Scientist: The target is the bacterial growth inhibitor PemK, with this sequence: MHKVGDIVLTPFPFTDLSGNKVRPALILGVQGGGDDVAVCFISSIPKNKSHKFDILIDSKDSYFPKTGLKLKSVIKATKIATLDKIVMLGKIGELDDKTMGKVKNVLKTYFEI

The starting minibinder is: EEFLYDIMAKLLSFDPEKSKKAIEMLKKEGFSEDIVKEVEDIAKILNKHDGWDLEPPYVQKLYQIKTKIRKFLMEEEENQ

Colleague: All the structures and binding effects here are predictions, not measurements.

Scientist: The first trial is L12F/W52E. The binder's Leu12 rests on target Leu89, Gly90 and Ile92, and its Trp52, in a loop, on target Leu9, Pro24, Leu69 and Ile92. Is predicted binding weaker or stronger?

Colleague: Far weaker. No reliable bound arrangement emerges. Putting a charged glutamate against a hydrophobic patch is probably costly, though the bulkier Phe12 may contribute.

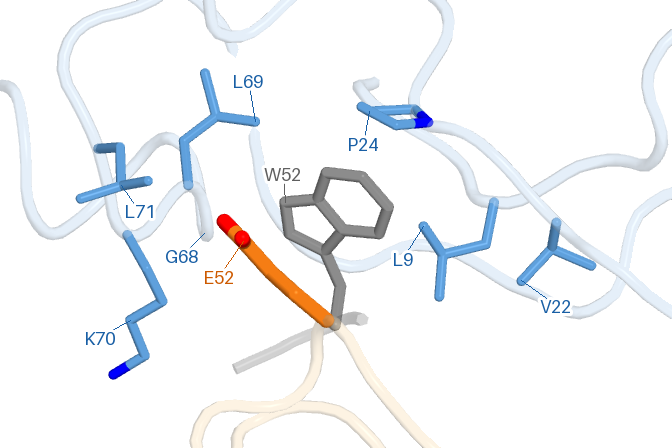
W52E overlaid on the earlier pose near target Leu9, Pro24 and Leu69, with the old side chain gray, the new one orange and target residues blue. Only one of the repeated predictions is pictured each time, with dashes for its possible hydrogen bonds; the discussion ignores those that don't recur across predictions.

Scientist: Q60L/L62I/Y63N changes the binder's fourth helix. Gln60 grazes target Asn20, and Leu62 meets target Leu89. Tyr63 lies against target Val22, Val87 and Leu89, hydrogen bonding to the backbone of the last two. Would this be expected to raise or lower binding?

Colleague: Lower it sharply, most likely. Again the binder cannot be placed with confidence. Asparagine may be too short to replace tyrosine, but the three mutations cannot be separated.

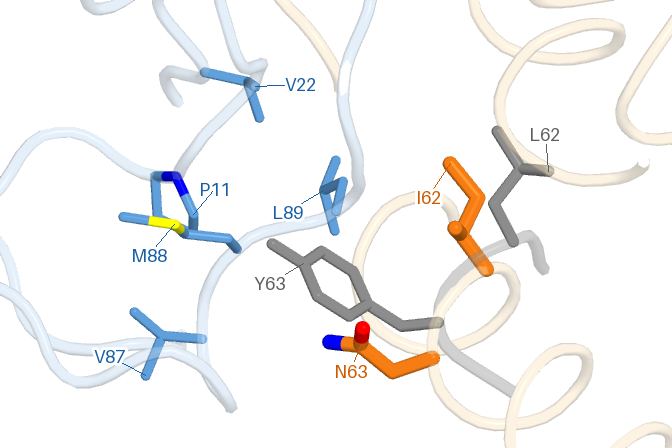
Y63N and L62I beside target Val22, Val87 and Leu89.

Scientist: E2F/Y5N is in the first helix. Glu2 touches target Met1, while Tyr5 contacts target Met1, His2 and Lys91 and hydrogen bonds to Asp6. Is this variant a poorer binder?

Colleague: No, it is predicted to be about equivalent, so the starting design stays. Phe2 makes no lasting contact and Asn5 keeps only Met1. Either this end matters little, or new contacts compensate, such as those of binder Phe14 and Trp52 with target Lys70.

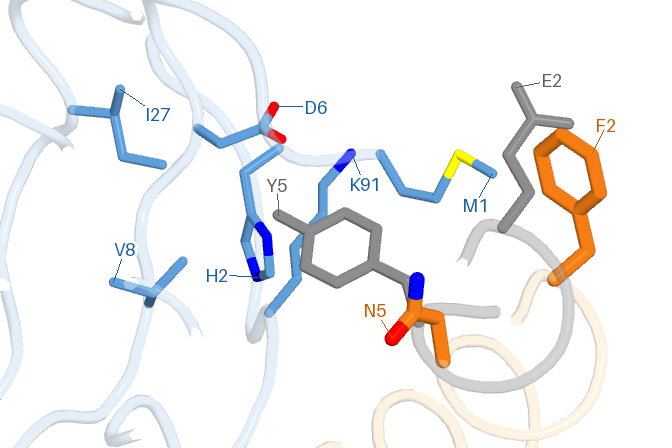
Y5N and E2F near target Met1, His2, Asp6 and Lys91.

Scientist: Binder Asp50, in a loop, brushes target Lys70, and Thr67, in the fourth helix, has no stable contact. Any binding penalty from D50G/T67G?

Colleague: None; it's a predicted bonus, and this becomes the current lead. Neither glycine holds on to the target, so contacts don't explain the gain. Gly50 might let the loop carrying Trp52 settle more easily.

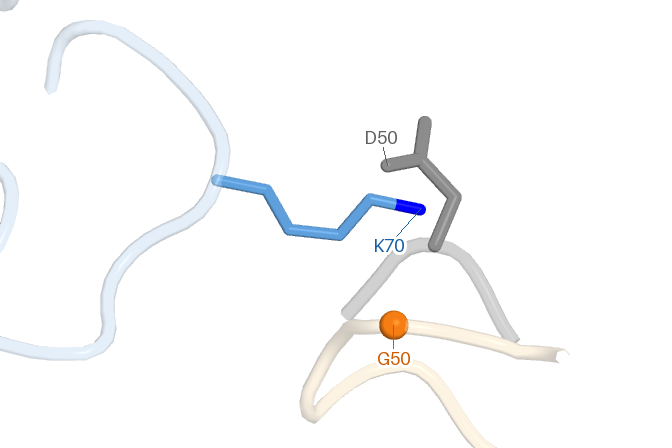
D50G next to target Lys70.

Scientist: In the current lead, Gln60 touches and hydrogen bonds to target Asn20, Leu62 meets target Leu89, and Lys66 bonds to the target backbone at Ile86 and Met88. Weaker or stronger with Q60S/L62F/K66R?

Colleague: Much weaker, as modelled. Yet Ser60 keeps the hydrogen bond, Phe62 still meets Leu89, and Arg66 keeps both backbone bonds and adds one to Leu89. The contacts offer little explanation; perhaps the larger side chains fit only with strain.

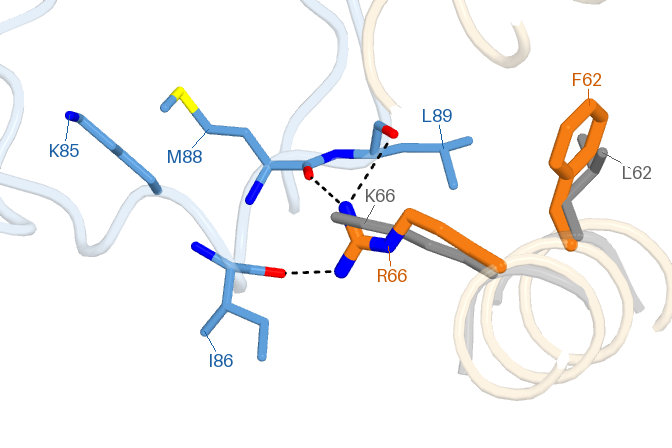
K66R and L62F alongside target Ile86, Met88 and Leu89.

Scientist: Next is E1H/P56T/V59S. Glu1 has no regular partner, Pro56 skims target Asn20, and Val59 sits against target Asn20 and Val22. Should binding rise or fall relative to the current lead?

Colleague: Fall, most likely. His1 and Thr56 make no lasting contact. Ser59 keeps Val22 and bonds to the backbone of target Gly19, but binder Tyr5 and Lys66 lose their bonds to target Asp6 and Ile86, respectively. Valine's nonpolar bulk or proline's rigidity may be missed.

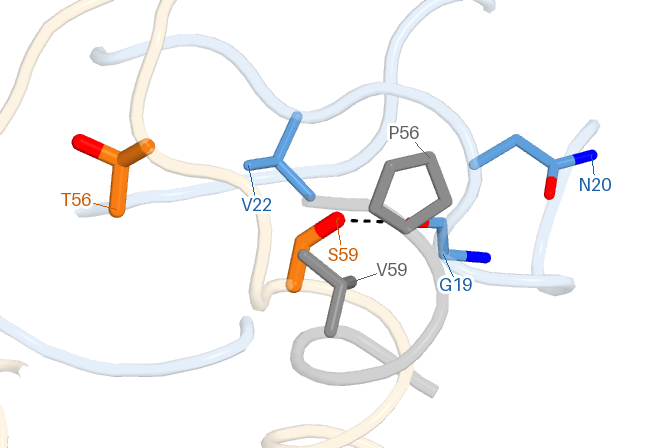
V59S and P56T near target Gly19, Asn20 and Val22.

Scientist: Binder Leu12 contacts target Leu89, Gly90 and Ile92. Trp52 now covers target Leu9, Pro24, Lys70 and Ile92, and binder Asp53 also meets Lys70. Is L12I/W52V/D53T a poorer binder than the current lead?

Colleague: Yes, far poorer in the prediction. Ile12 keeps leucine's partners and adds target Lys91, but Val52 and Thr53 both let go. Valine is probably too short, suggesting that hydrophobicity alone is not enough at 52.

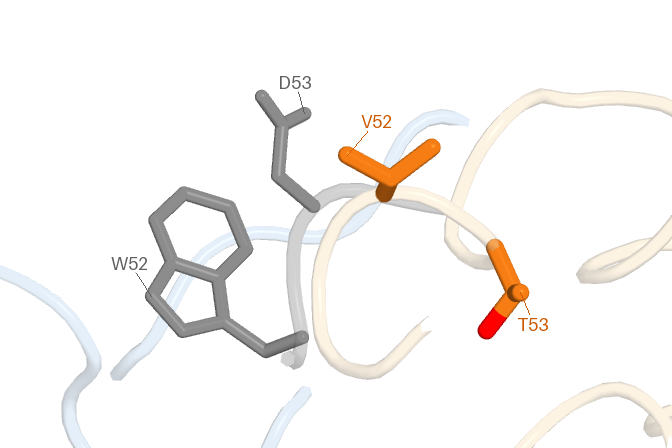
W52V and D53T, with the earlier binder superimposed on the new pose.

Scientist: Binder Glu1 has no stable contact, Gly51 just reaches target Lys70, and Gln60 touches and bonds to target Asn20. Any penalty from E1D/G51S/Q60R?

Colleague: None; computed binding improves, and all three mutations join the two glycines in the current lead. Asp1 stays free, while Ser51 rests on Lys70. Arg60 keeps the Asn20 bond, lies against target Gly19 and forms a backbone-to-backbone hydrogen bond with it. Binder Leu12 also reaches target Leu9. A closer fit against two target loops plausibly explains the gain.

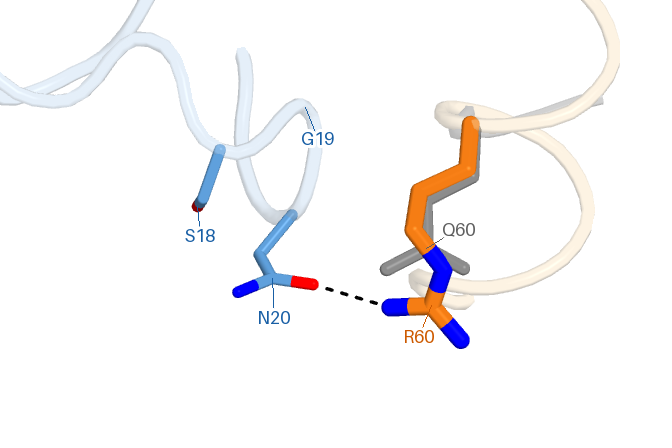
Q60R beside target Ser18, Gly19 and Asn20.

Scientist: In the binder's first helix, Glu2 touches target Met1 and Met8 touches target Leu89. Weaker or stronger with E2S/M8I?

Colleague: Neither, by prediction, so the current lead stays. Both new residues only graze the target. Binder Tyr63 and Lys66 gain bonds to the Leu89 backbone, which may offset losses that include Arg60's backbone bond.

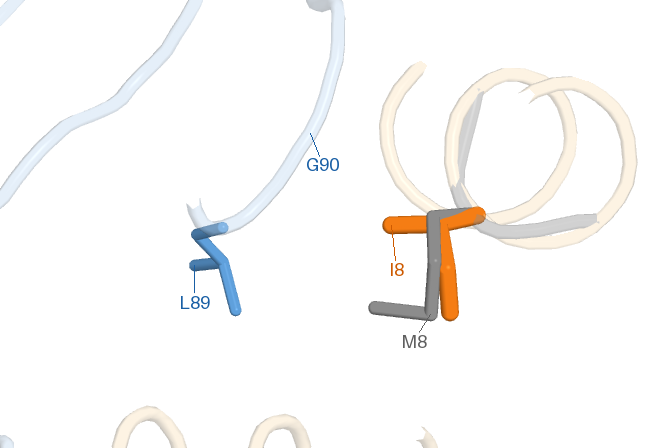
M8I near target Leu89 and Gly90.

Scientist: Trp52 now lies on target Leu9, Arg23, Pro24 and Ile92. Binder Pro56 meets target Asn20, and Arg60 holds both Gly19 and Asn20. Would W52F/P56Q/R60Y raise or lower expected binding?

Colleague: Lower it, and by a lot. Phe52 contacts target Leu9, Pro24, Leu69 and Ile92, and Gln56 keeps Asn20, but Tyr60 disengages. Both the smaller ring at 52 and the lost hydrogen bonds at 60 could matter.

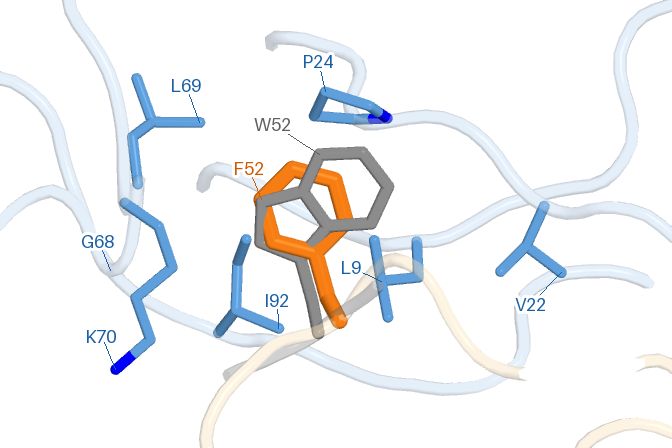
W52F among target Leu9, Pro24, Leu69 and Ile92.

Scientist: Binder Ala9 skims target Lys91, Ser51 rests on target Lys70, and Trp52 occupies its hydrophobic patch. Does A9Q/S51E/W52Y make a poorer binder?

Colleague: Yes, it is predicted to be poorer. Gln9 settles against Lys91, Glu51 keeps Lys70, and Tyr52 finds the same partners as phenylalanine. Binder Asp53 even gains a salt bridge to target Lys21, though Arg60 loses its backbone bond. Tyrosine may fill the patch less well than tryptophan.

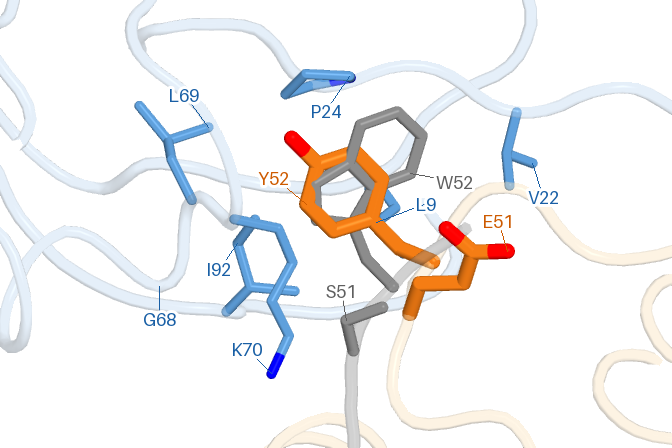
W52Y and S51E near target Leu9, Pro24, Lys70 and Ile92.

Scientist: Binder Tyr5 contacts target Met1, His2 and Lys91 and bonds to Asp6. Ala9 brushes that same lysine, and Phe14 has no lasting partner. Any penalty from Y5E/A9S/F14G?

Colleague: Yes, a computed penalty. Glu5 only grazes target His2 and Gly90, Ser9 bonds to the Lys91 backbone, and Gly14 stays free. Trp52 trades target Leu9 and Arg23 for Leu69. Since the Asn5 variant is tolerated, the trouble may be a negative charge near Asp6, or a loop loosened by Gly14.

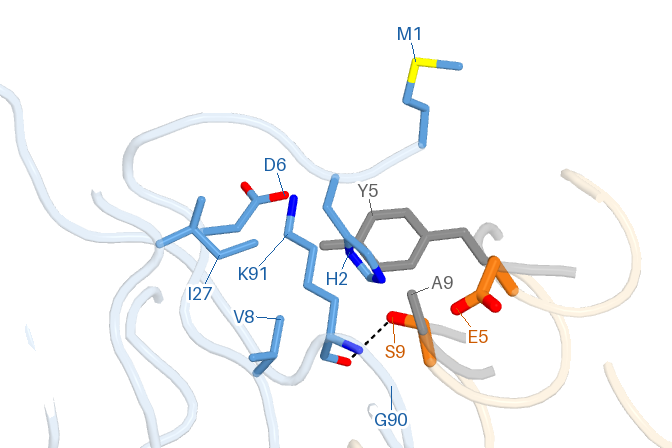
Y5E and A9S beside target His2, Asp6, Gly90 and Lys91.

Scientist: D1E/D6E/W52F changes two binder aspartates without stable contacts, plus the tryptophan on target Leu9, Arg23, Pro24 and Ile92. Weaker or stronger?

Colleague: Far weaker, as predicted. Phe52 again swaps Arg23 for target Leu69, while Ser51 loses target Lys70 and Arg60 loses its backbone bond. The other mutations are conservative, so suspicion falls on W52F, although it is not isolated. The larger ring may help seat the rest of the interface.

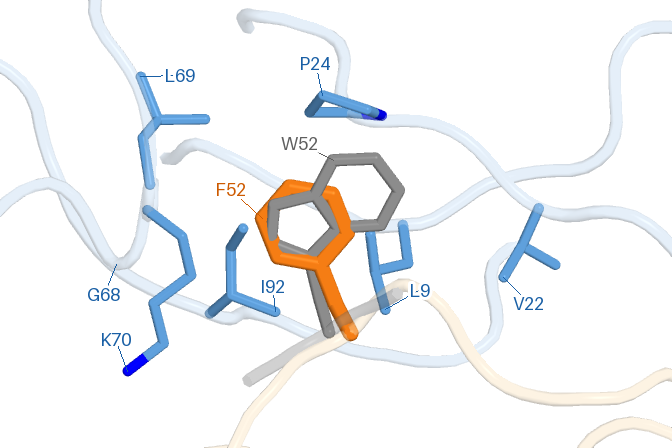
W52F with target Leu9, Pro24, Lys70 and Ile92.

Scientist: Binder Asp53 has no regular partner now, while Lys66 bonds to the target backbone at Ile86 and Met88. Would D53E/K66L be expected to raise or lower binding?

Colleague: Lower it greatly, most likely. Glu53 stays free, and Leu66 only skims target Met88 and Leu89. Leucine's side chain cannot donate hydrogen bonds to backbone carbonyls, and a new bond from binder Arg70 to Ile86 apparently does not make up for that.

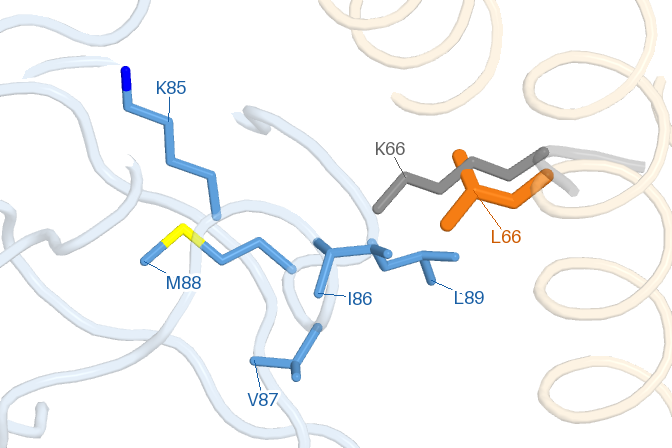
K66L alongside target Ile86, Met88 and Leu89.

Scientist: Binder Arg60 holds target Gly19 and Asn20, and Leu62 meets target Leu89. Tyr63 contacts target Gly19, Val22 and Leu89 and bonds to the Val87 backbone. Is R60I/L62V/Y63Q a poorer binder than the current lead?

Colleague: Yes, poorer as modelled. Ile60 merely brushes target Ser18, and Val62 and Gln63 touch only Leu89. Losing the hydrogen bonds at 60 and 63, along with the broad aromatic surface, is the likely cost.

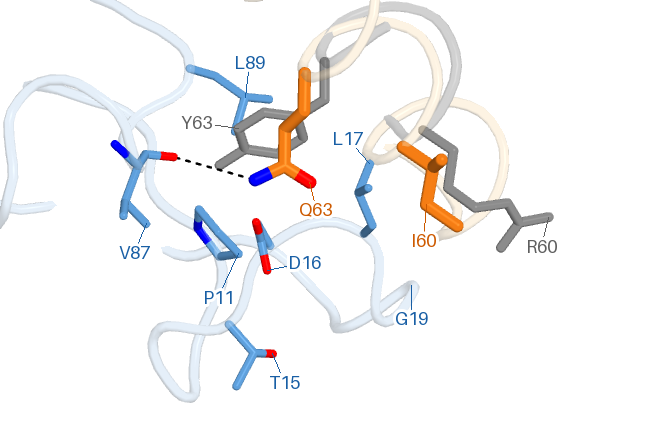
Y63Q and R60I near target Gly19, Val87 and Leu89.

Scientist: With binder Trp52 on its hydrophobic patch and Asp53 unengaged, is there any penalty from W52Q/D53Y?

Colleague: Yes, a predicted penalty. Gln52 contacts target Pro24, Leu69 and Lys70 and bonds to the Lys70 backbone. Tyr53 meets target Ser44 and Leu71, bonding to the serine. These gains seem insufficient to replace tryptophan's cover of target Leu9 and Ile92.

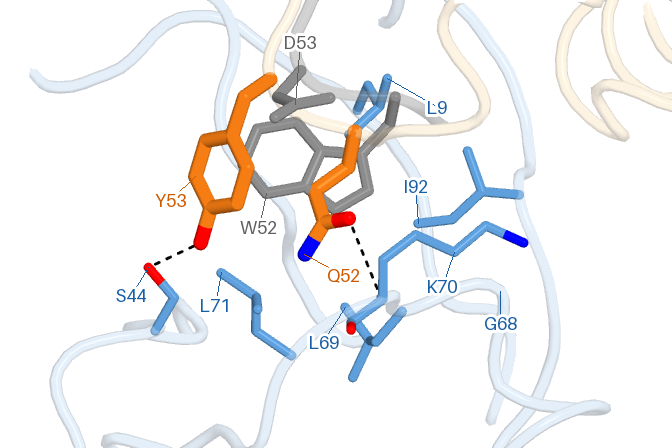
W52Q and D53Y beside target Ser44, Leu69, Lys70 and Leu71.

Scientist: Binder Glu2 touches target Met1, Leu62 touches target Leu89, and Lys66 makes its bonds to the target backbone. Weaker or stronger with E2M/L62F/K66I?

Colleague: Much weaker by prediction, with no dependable pose from which to read contacts. Isoleucine cannot supply lysine's hydrogen bonds, and phenylalanine at 62 appears in another large drop, so either could be responsible.

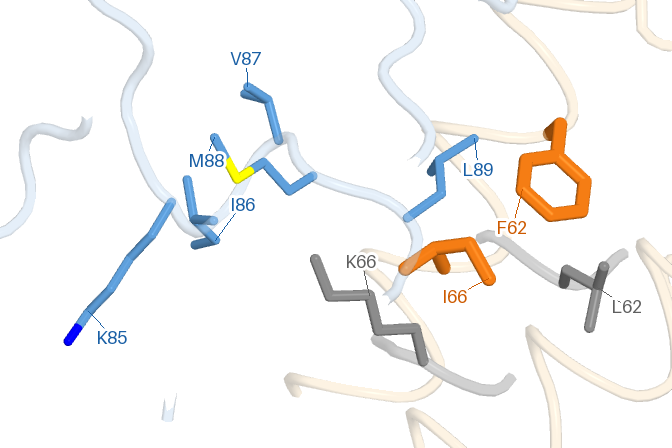
K66I and L62F near target Ile86, Met88 and Leu89.

Scientist: W52F/R60Q replaces the tryptophan on target Leu9, Arg23, Pro24 and Ile92 and the arginine on target Gly19 and Asn20. Should binding rise or fall?

Colleague: Fall, according to the prediction. Phe52 once more exchanges Arg23 for target Leu69. Gln60 touches Gly19 without hydrogen bonding, and binder Tyr63 loses Gly19. A smaller ring and a looser hold on that target loop may both contribute.

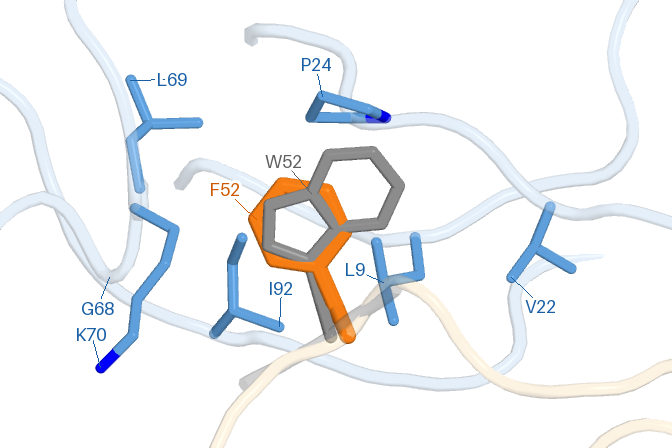
W52F beside target Leu9, Pro24, Leu69 and Ile92.

Scientist: Which design is best overall?

Colleague: The one carrying E1D/D50G/G51S/Q60R/T67G, which has a confidently modelled interface and is predicted to bind far better than the start: DEFLYDIMAKLLSFDPEKSKKAIEMLKKEGFSEDIVKEVEDIAKILNKHGSWDLEPPYVRKLYQIKGKIRKFLMEEEENQ

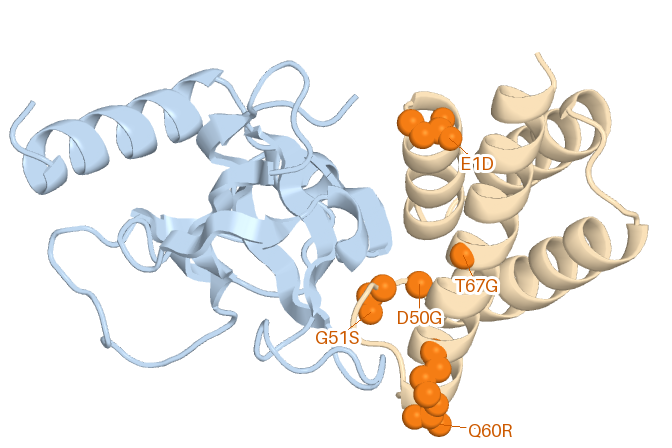
The whole final complex, with the target pale blue, the binder pale orange and side chains that differ from the start as orange spheres.

Scientist: So what does PemK want from a binder?

Colleague: Every trial combines mutations, so the roles of single positions are inferred. The predictions favor tryptophan at binder position 52, over target Leu9, Pro24 and Ile92, with Gly50 and Ser51 just before it. Along the fourth helix, they favor Val59 and Leu62 for nonpolar packing on target Val22 and Leu89, Arg60 against target Gly19 and Asn20, and Tyr63 and Lys66 as hydrogen bond donors to the target backbone from Ile86 to Met88. Binder Leu12 adds hydrophobic contact, while positions 2 and 8 look more forgiving, as does 5 with neutral asparagine.

The predictions disfavor variants with anything smaller at 52, even another aromatic, and those with phenylalanine at 62, an amide at 63, or an aliphatic residue or arginine at 66. They favor keeping this core intact over adding contacts around it.